User: A lysine on a target loop, ringed by the nanobody's aromatic and acidic side chains, marks this site on a nuclear transport factor 2 family protein.

The target: MVSKQRVKELLKTYKEAWVNQDINKILSIFAEDGVYHERAFKKPFKGHKEIADYWKTKVCEEQSKIEFKLLNFFVCGNTVIAEWEAFFNSNIENARIHIKEVAILEIKNELIKSLREYWHSEKLPLK

The starting nanobody: EVQLVESGGGLVQAGGSLRLSCAASGFDIEGYIMYWYRQAPGKEREWVAAIFSTDSTTYADSVKGRFTISRDNSKNTVYLQMNSLKPEDTAVYYCNVDLSSFGNDDLDYWGQGTQVTVSS

Predicted starting complex, target first:
């Protein structure tokens, strides 16, 4: 069973990685064979190489002025359900995106083995 | 407008080869992840291959070693070289790009598909 304290550390690192657009930091919390599934009906990203390649484009190159707020989380065994919101400017949509999401994390050996995301978003004027 | 147009499908004997093309217009493919998916009759659409903006490639287990995705940015075209074809590869093959920002899906584009039929 994963501890609540470890979950807080994982989610804090997730926030720091996203806000600072830090690929090495996001990889540090994923298992080597971790699965990052950000779109329910599309291919998941498997392993550090694919996660890094995806983040390079969709986070590092396309986003700026990123803000993140953890709203709540629940731990049941090794499953974590986290709710958060974020804001970022998108250079491909020329808008500020406000996203609210629920993330389902499966933890193995103190690392994220699987992340599934379910989200809604709205567009706001650029900041 | 964004368009993806697949070509190169057809009827081929098992063990044969085909090369699919996906001609893109309305955006430059160089900066994006480009995908091939396929859908067999009565089955869900499944992912086949992807090529990242870094030119790194990845494949579904069922096609590893037999299929190769590549692209030519100067022609704005993605390719799928399919070798050692099996009857199980029979499907409509779709090119796909998702130009949506993270957390959005309203700019997810699909081609019309090209039929590949592998006979025994």

How do the two meet?

Reply: Every structure and binding effect here is computed, and none is measured. With each chain numbered sequentially, that lysine is target Lys42, met by the binder's framework and CDR3. CDR2 lies against the target helix bearing Asp53, while CDR3 reaches toward target Trp18. Each design is compared with its parent, the best so far.

User: What comes of Ala50Tyr in CDR2 with Ser100Trp and Gly103Phe in CDR3?

Reply: Together they are predicted to be strongly deleterious. Binder Ala50 has no steady contact, while the backbones of Ser100 and Gly103 hydrogen-bond to target Lys58 and Ser121. With aromatics replacing these small residues, no reliable pose emerges. Crowding is plausible, but no single edit can be blamed.

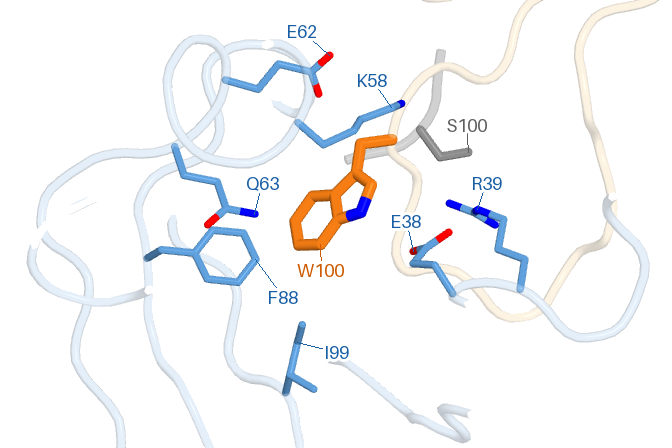
Ser100Trp near target Arg39, Lys58 and Glu62, with the old side chain gray, the new one orange and target residues blue. In every panel, a dashed line is a polar contact in that particular model; some don't hold up in repeat predictions, and the text doesn't count them.

User: And Ser100Thr alone?

Reply: It is predicted to be deleterious. Threonine keeps the hydroxyl, yet the pose, which had a backbone bond to target Lys58, becomes uncertain. The branched side chain may fit this stretch of CDR3 poorly.

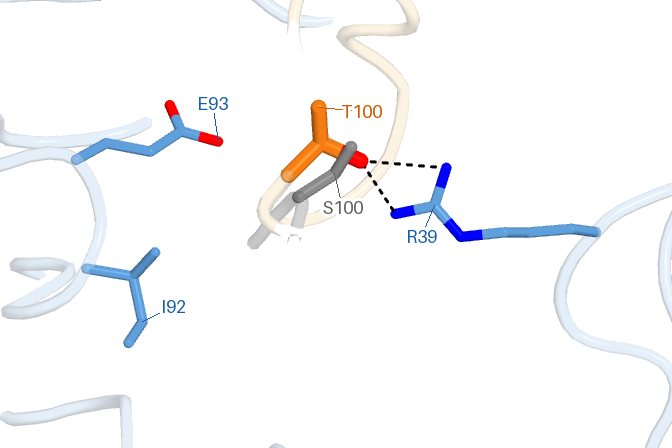
Ser100Thr near target Arg39, Ile92 and Glu93.

User: What about Gly103Met?

Reply: This edit is predicted to be strongly deleterious by itself. Glycine's backbone bonds to target Ser121, whereas the methionine design has no dependable placement. The loop may need glycine's small size or backbone freedom.

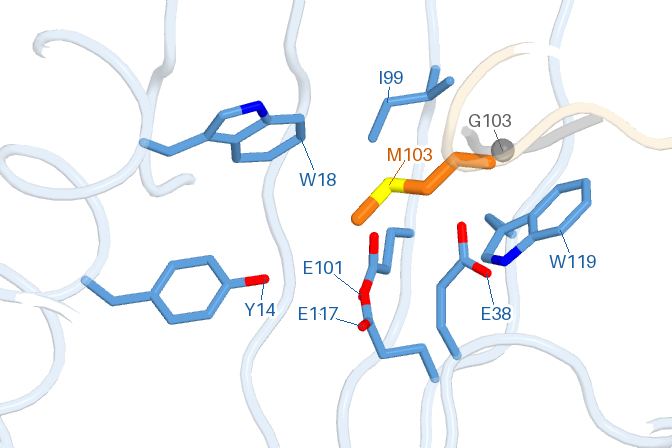
Gly103Met near target Trp18, Glu38 and Trp119.

User: How does Asp108Gly, late in CDR3, fare?

Reply: The prediction is deleterious. The salt bridge to target Lys42 disappears, and binder Ser101 and Asn104 lose their backbone bonds to target Arg39. Those wider losses suggest that glycine loosens the loop.

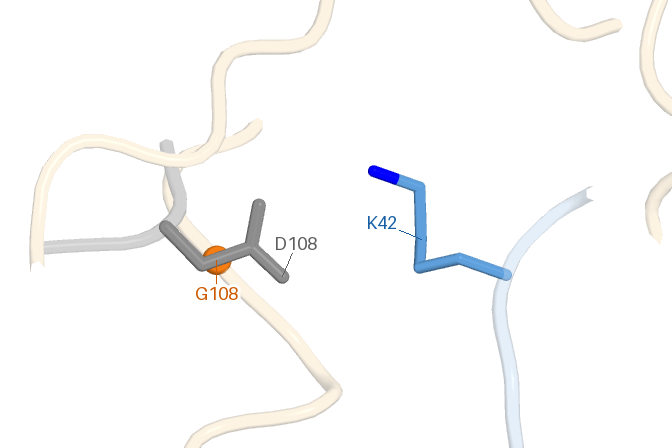
Asp108Gly beside target Lys42.

User: Suppose CDR3 takes Leu99Asn, Gly103Asn and Asn104Phe.

Reply: That set is predicted to be strongly deleterious. In the parent, Leu99 grazes target Lys58 and Ile92, Gly103 bonds to target Ser121, and Asn104 to target Arg39 and Glu93. The new design cannot be placed with confidence. Losing glycine may matter, but the edits are not separated.

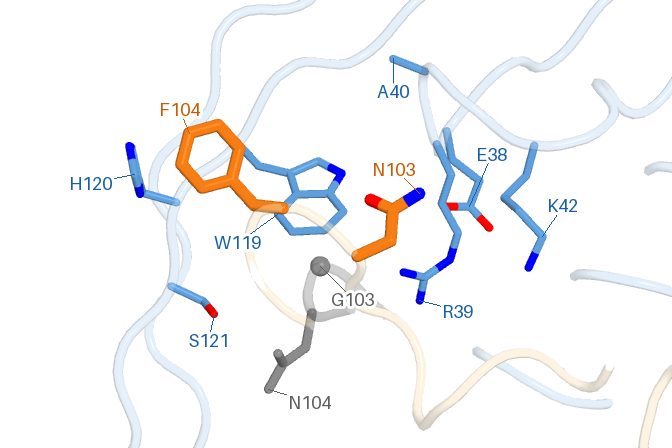
Gly103Asn and Asn104Phe, laid onto the earlier design's pose, near target Arg39, Trp119 and Ser121.

User: What does Ser56Thr do in CDR2?

Reply: It is predicted to be beneficial, and this design becomes the parent. Serine hydrogen-bonds to target Asp53; threonine instead bonds to target Lys49 and rests against it. The added methyl may supply a little packing while the hydroxyl stays useful.

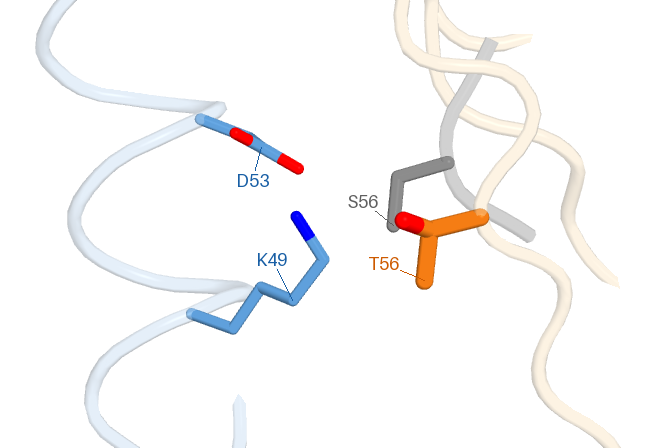
Ser56Thr beside target Lys49 and Asp53.

User: And Ser101Arg with Phe102Asn, in the middle of CDR3?

Reply: The pair is predicted to be strongly deleterious. The parent's Ser101 bonds to target Arg39, Ser90 and Glu93, and its Phe102 nestles among target Trp18, Tyr36, Tyr54 and Phe88. No trustworthy pose remains. Asparagine seems a poor filler for an aromatic pocket, though either edit could be responsible.

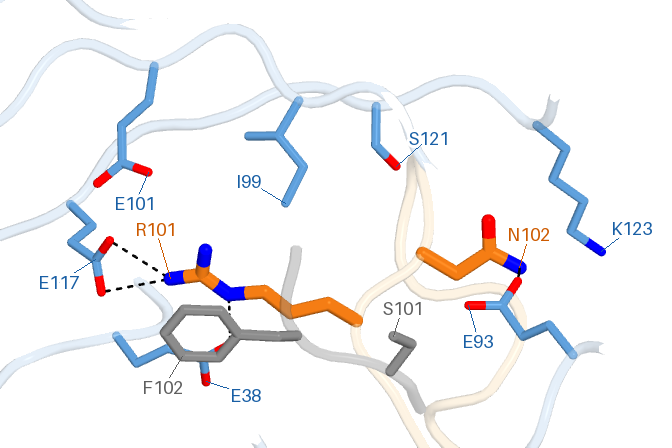
Ser101Arg and Phe102Asn near target Glu38, Glu93 and Glu117.

User: How about Phe102Tyr, Gly103Ser and Asp106Ser in the same loop?

Reply: These are predicted to be deleterious. Tyrosine bonds to target Glu117 and lies against target Trp119, but leaves target Trp18. Ser103 trades glycine's backbone bonds to target Glu38 and Ser121 for a bond to target Glu93. Ser106 drops both a salt bridge to target Lys123 and a like-charge encounter with that glutamate. Binder Asp98 also loses target Lys42, so the new bonds apparently fail to repay the rearrangement.

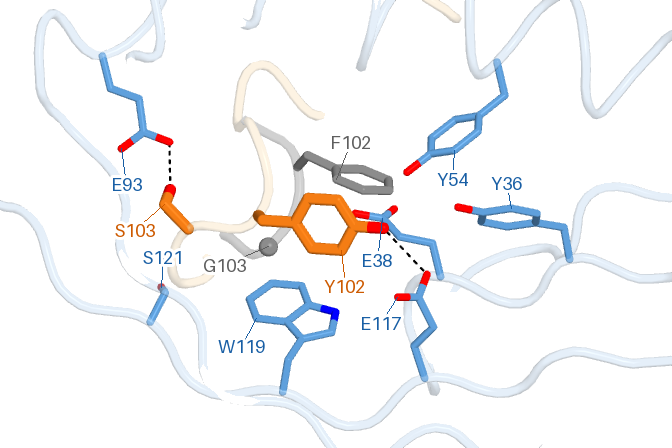
Phe102Tyr and Gly103Ser near target Glu38, Glu93, Glu117 and Trp119.

User: What happens with Thr54His in CDR2?

Reply: It is predicted to be strongly deleterious. Histidine keeps threonine's bond and packing with target Asp53 and adds target Lys56. Nearby contacts shift, with binder Ile33 leaving target Phe45 and binder Phe52 leaving target Glu50, but others form. The contacts do not explain so large a drop.

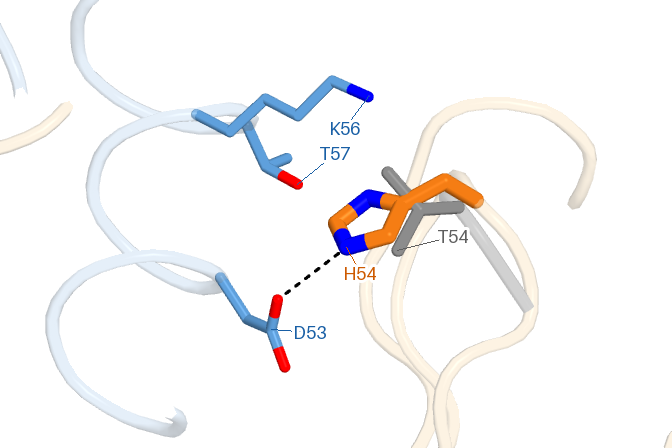
Thr54His near target Asp53, Lys56 and Thr57, with the old binder laid onto the new pose.

User: And Tyr32Val in CDR1, together with Thr54His and Ser101Arg?

Reply: This combination is predicted to be beneficial and becomes the parent. Val32, like the tyrosine, only brushes the target, and His54 again meets target Asp53 and Lys56. Arg101 leaves serine's partners to hydrogen-bond with target Tyr14, Tyr36, Tyr54 and Gln63, lying along target Trp18 and Val59. A long side chain with a hydrogen-donating tip suits a pocket of rings and hydroxyls, which may explain the gain. No design isolates it, however, and both it and His54 have appeared in deleterious designs, so context matters.

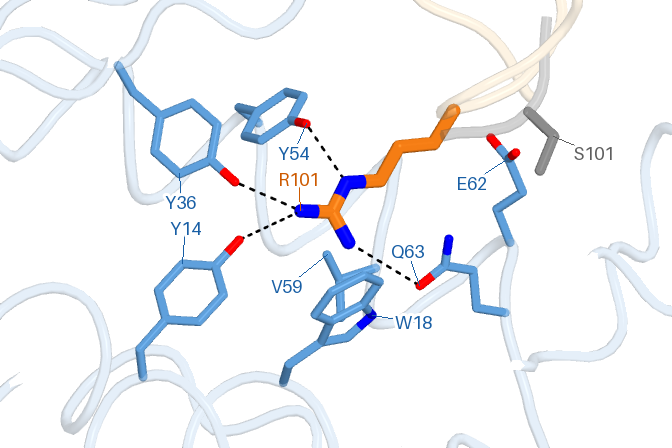
Ser101Arg among target Tyr14, Trp18, Tyr36, Tyr54 and Gln63.

User: What about Tyr35Met in CDR1 with Gly103Asp?

Reply: A strongly deleterious effect is predicted. The parent's Tyr35 rests on target Lys43, and its Gly103 backbone now bonds to target Arg39. The edited binder finds no convincing pose, consistent with a need for glycine, although Met35 may contribute.

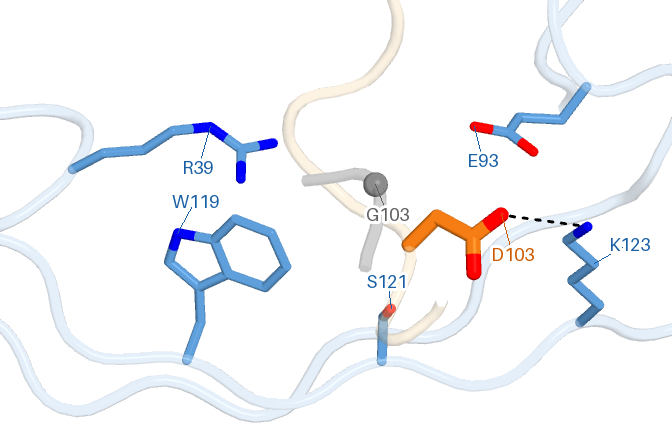
Gly103Asp near target Arg39, Glu93 and Ser121.

User: How do His54Asn and Thr56Arg affect CDR2?

Reply: They are predicted to be strongly deleterious. Arg56 turns threonine's hydrogen bond with target Asp53 into a salt bridge, but Asn54 scarcely reaches that aspartate and loses target Lys56. Binder Phe52 also leaves target Tyr54. A new charge pair seemingly cannot replace a close fit against the helix.

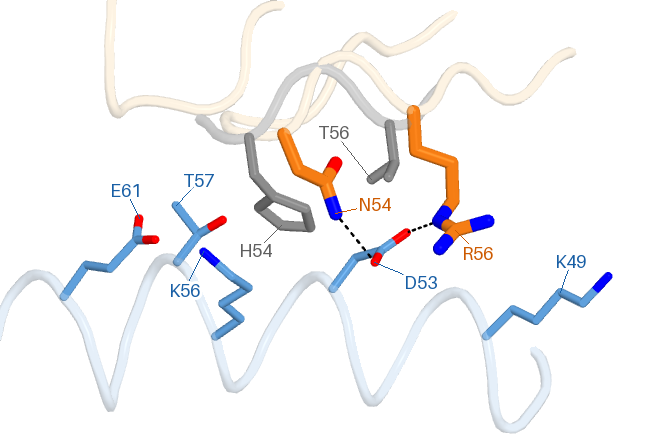
His54Asn and Thr56Arg near target Lys49, Asp53 and Lys56.

User: And Phe52Arg in CDR2 with Asp98Trp in CDR3?

Reply: This design, too, is predicted to be strongly deleterious. Binder Phe52 covers target Phe45, Asp53 and Tyr54, while binder Asp98 forms salt bridges with target Arg39, Lys42 and Lys58. The edits remove a ring from an aromatic patch and an acid from a basic cluster; either could explain why the pose becomes unreliable.

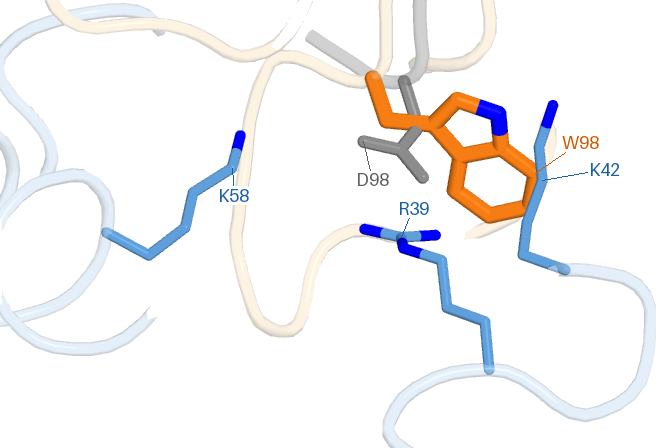
Asp98Trp near target Arg39, Lys42 and Lys58.

User: What do Ser100Ala and Asp108Ser do to CDR3?

Reply: They are predicted to be neutral, so the parent stays. Alanine loses serine's bond to target Glu93 but keeps the backbone bond to target Arg39 and the packing on target Ile92. Ser108 gives up the salt bridge to target Lys42. Small size may matter more than the hydroxyl at binder position 100, and that bridge appears dispensable here.

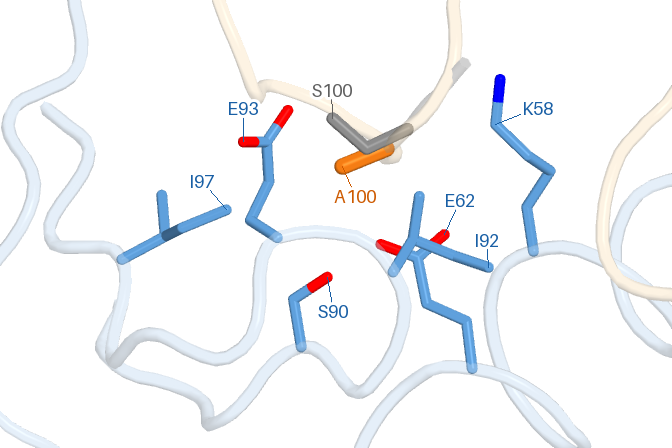
Ser100Ala near target Ser90, Ile92 and Glu93.

User: Consider Ile33Thr in CDR1 with His54Leu.

Reply: The outcome is predicted to be strongly deleterious. Thr33 exchanges isoleucine's packing on target Phe45, Thr57 and Lys58 for a bond to target Asp53. Leu54 cannot make histidine's bond to that aspartate and hardly touches it, and binder Ser53 loses target Thr57. Each edit seems to put the less suitable chemistry at its position.

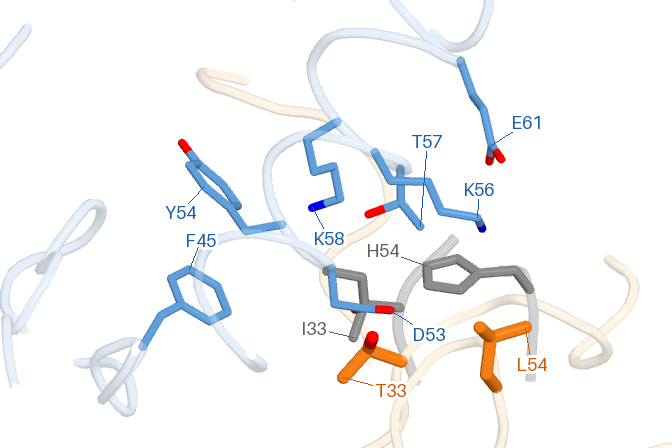
Ile33Thr and His54Leu near target Phe45, Asp53, Lys56 and Thr57.

User: What about Gly31Ser in CDR1 with Thr56Ser?

Reply: The pair is predicted to be beneficial and gives a new parent. Ser31, like glycine, only skims target Thr57 and Ile92. Thr56 bonds only to target Asp53 in this background, whereas the restored serine reaches target Lys49 as well. That may help, but Ser31 could contribute, and threonine was favored earlier, so the preference may depend on the neighbors.

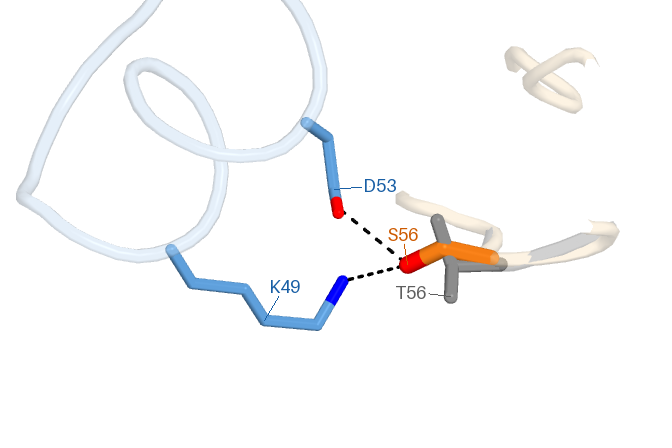
Thr56Ser beside target Lys49 and Asp53.

User: And Val32Glu in CDR1 with Phe102Asn?

Reply: They are predicted to be strongly deleterious. Glu32 gains a salt bridge to target Lys58 where valine made little contact. Asn102, however, abandons phenylalanine's packing against target Trp18, Phe88, Ile99 and Trp119, keeping only glancing contacts. The vacated hydrophobic surface is the likelier cause, though it is not isolated.

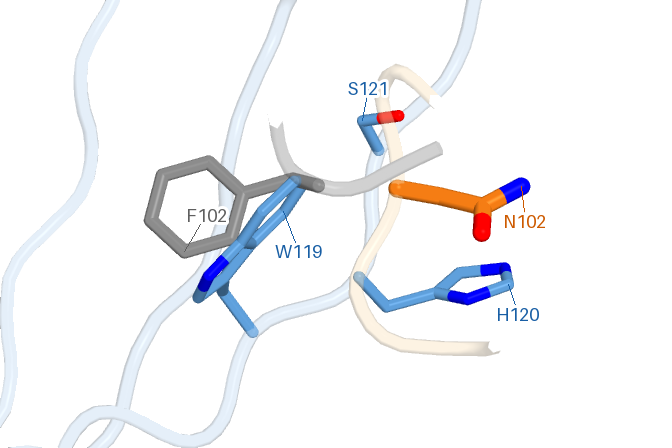
Phe102Asn near target Trp119, His120 and Ser121, with the old binder laid onto the new pose.

User: How do Phe52His, Asp98Thr and Gly103Phe fare?

Reply: Together they are predicted to be strongly deleterious. His52 bonds to target Asp53 and Thr57 but loses phenylalanine's packing on target Phe45 and Tyr54. Thr98 cannot keep the salt bridges to target Arg39 and Lys42. Phe103 retains the backbone bond to target Arg39 and adds packing on target Glu93 and Lys123, apparently without offsetting those losses.

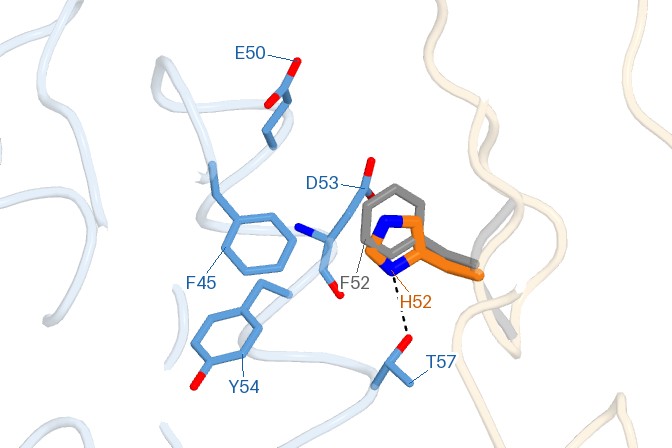
Phe52His near target Phe45, Asp53, Tyr54 and Thr57.

User: Which design is best overall, and what does this target want?

Reply: The best carries Gly31Ser, Tyr32Val, Thr54His and Ser101Arg, with binder position 56 back to serine. It has a confidently modelled interface and is predicted to bind far better than the start.

Its sequence: EVQLVESGGGLVQAGGSLRLSCAASGFDIESVIMYWYRQAPGKEREWVAAIFSHDSTTYADSVKGRFTISRDNSKNTVYLQMNSLKPEDTAVYYCNVDLSRFGNDDLDYWGQGTQVTVSS

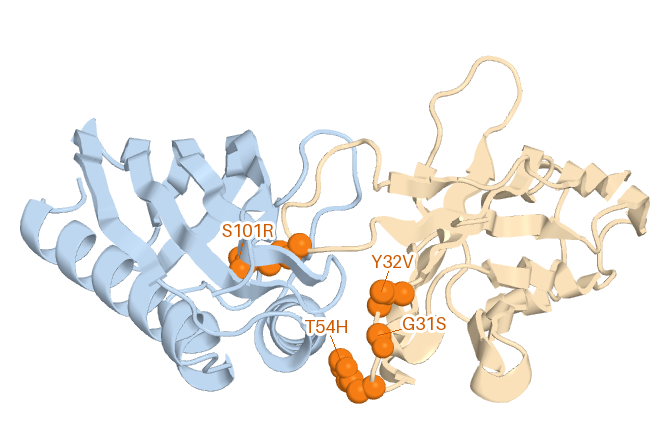
The whole final complex, with the target pale blue, the binder pale orange and side chains that differ from the start as orange spheres.

In the binder's CDR3, the predictions favor Arg101 reaching the target's tyrosine-lined pocket, Phe102 against target Trp18 and Trp119, and acidic Asp98 facing target Arg39 and Lys42. They favor a small, unbranched residue at 100 and glycine at 103. Binder Tyr37 and Trp110, never edited, flank target Lys42.

In CDR1 and CDR2, they favor hydrophobic Ile33 and Phe52 over target Phe45, a small hydroxyl side chain at 56, and a hydrogen-bonding residue at 54 facing target Asp53, with histidine favored only alongside Val32 and Arg101.

Much of this rests on combined edits, but the predictions argue against crowding CDR3, putting glycine at 108, or trading hydrophobic packing for an extra hydrogen bond or salt bridge.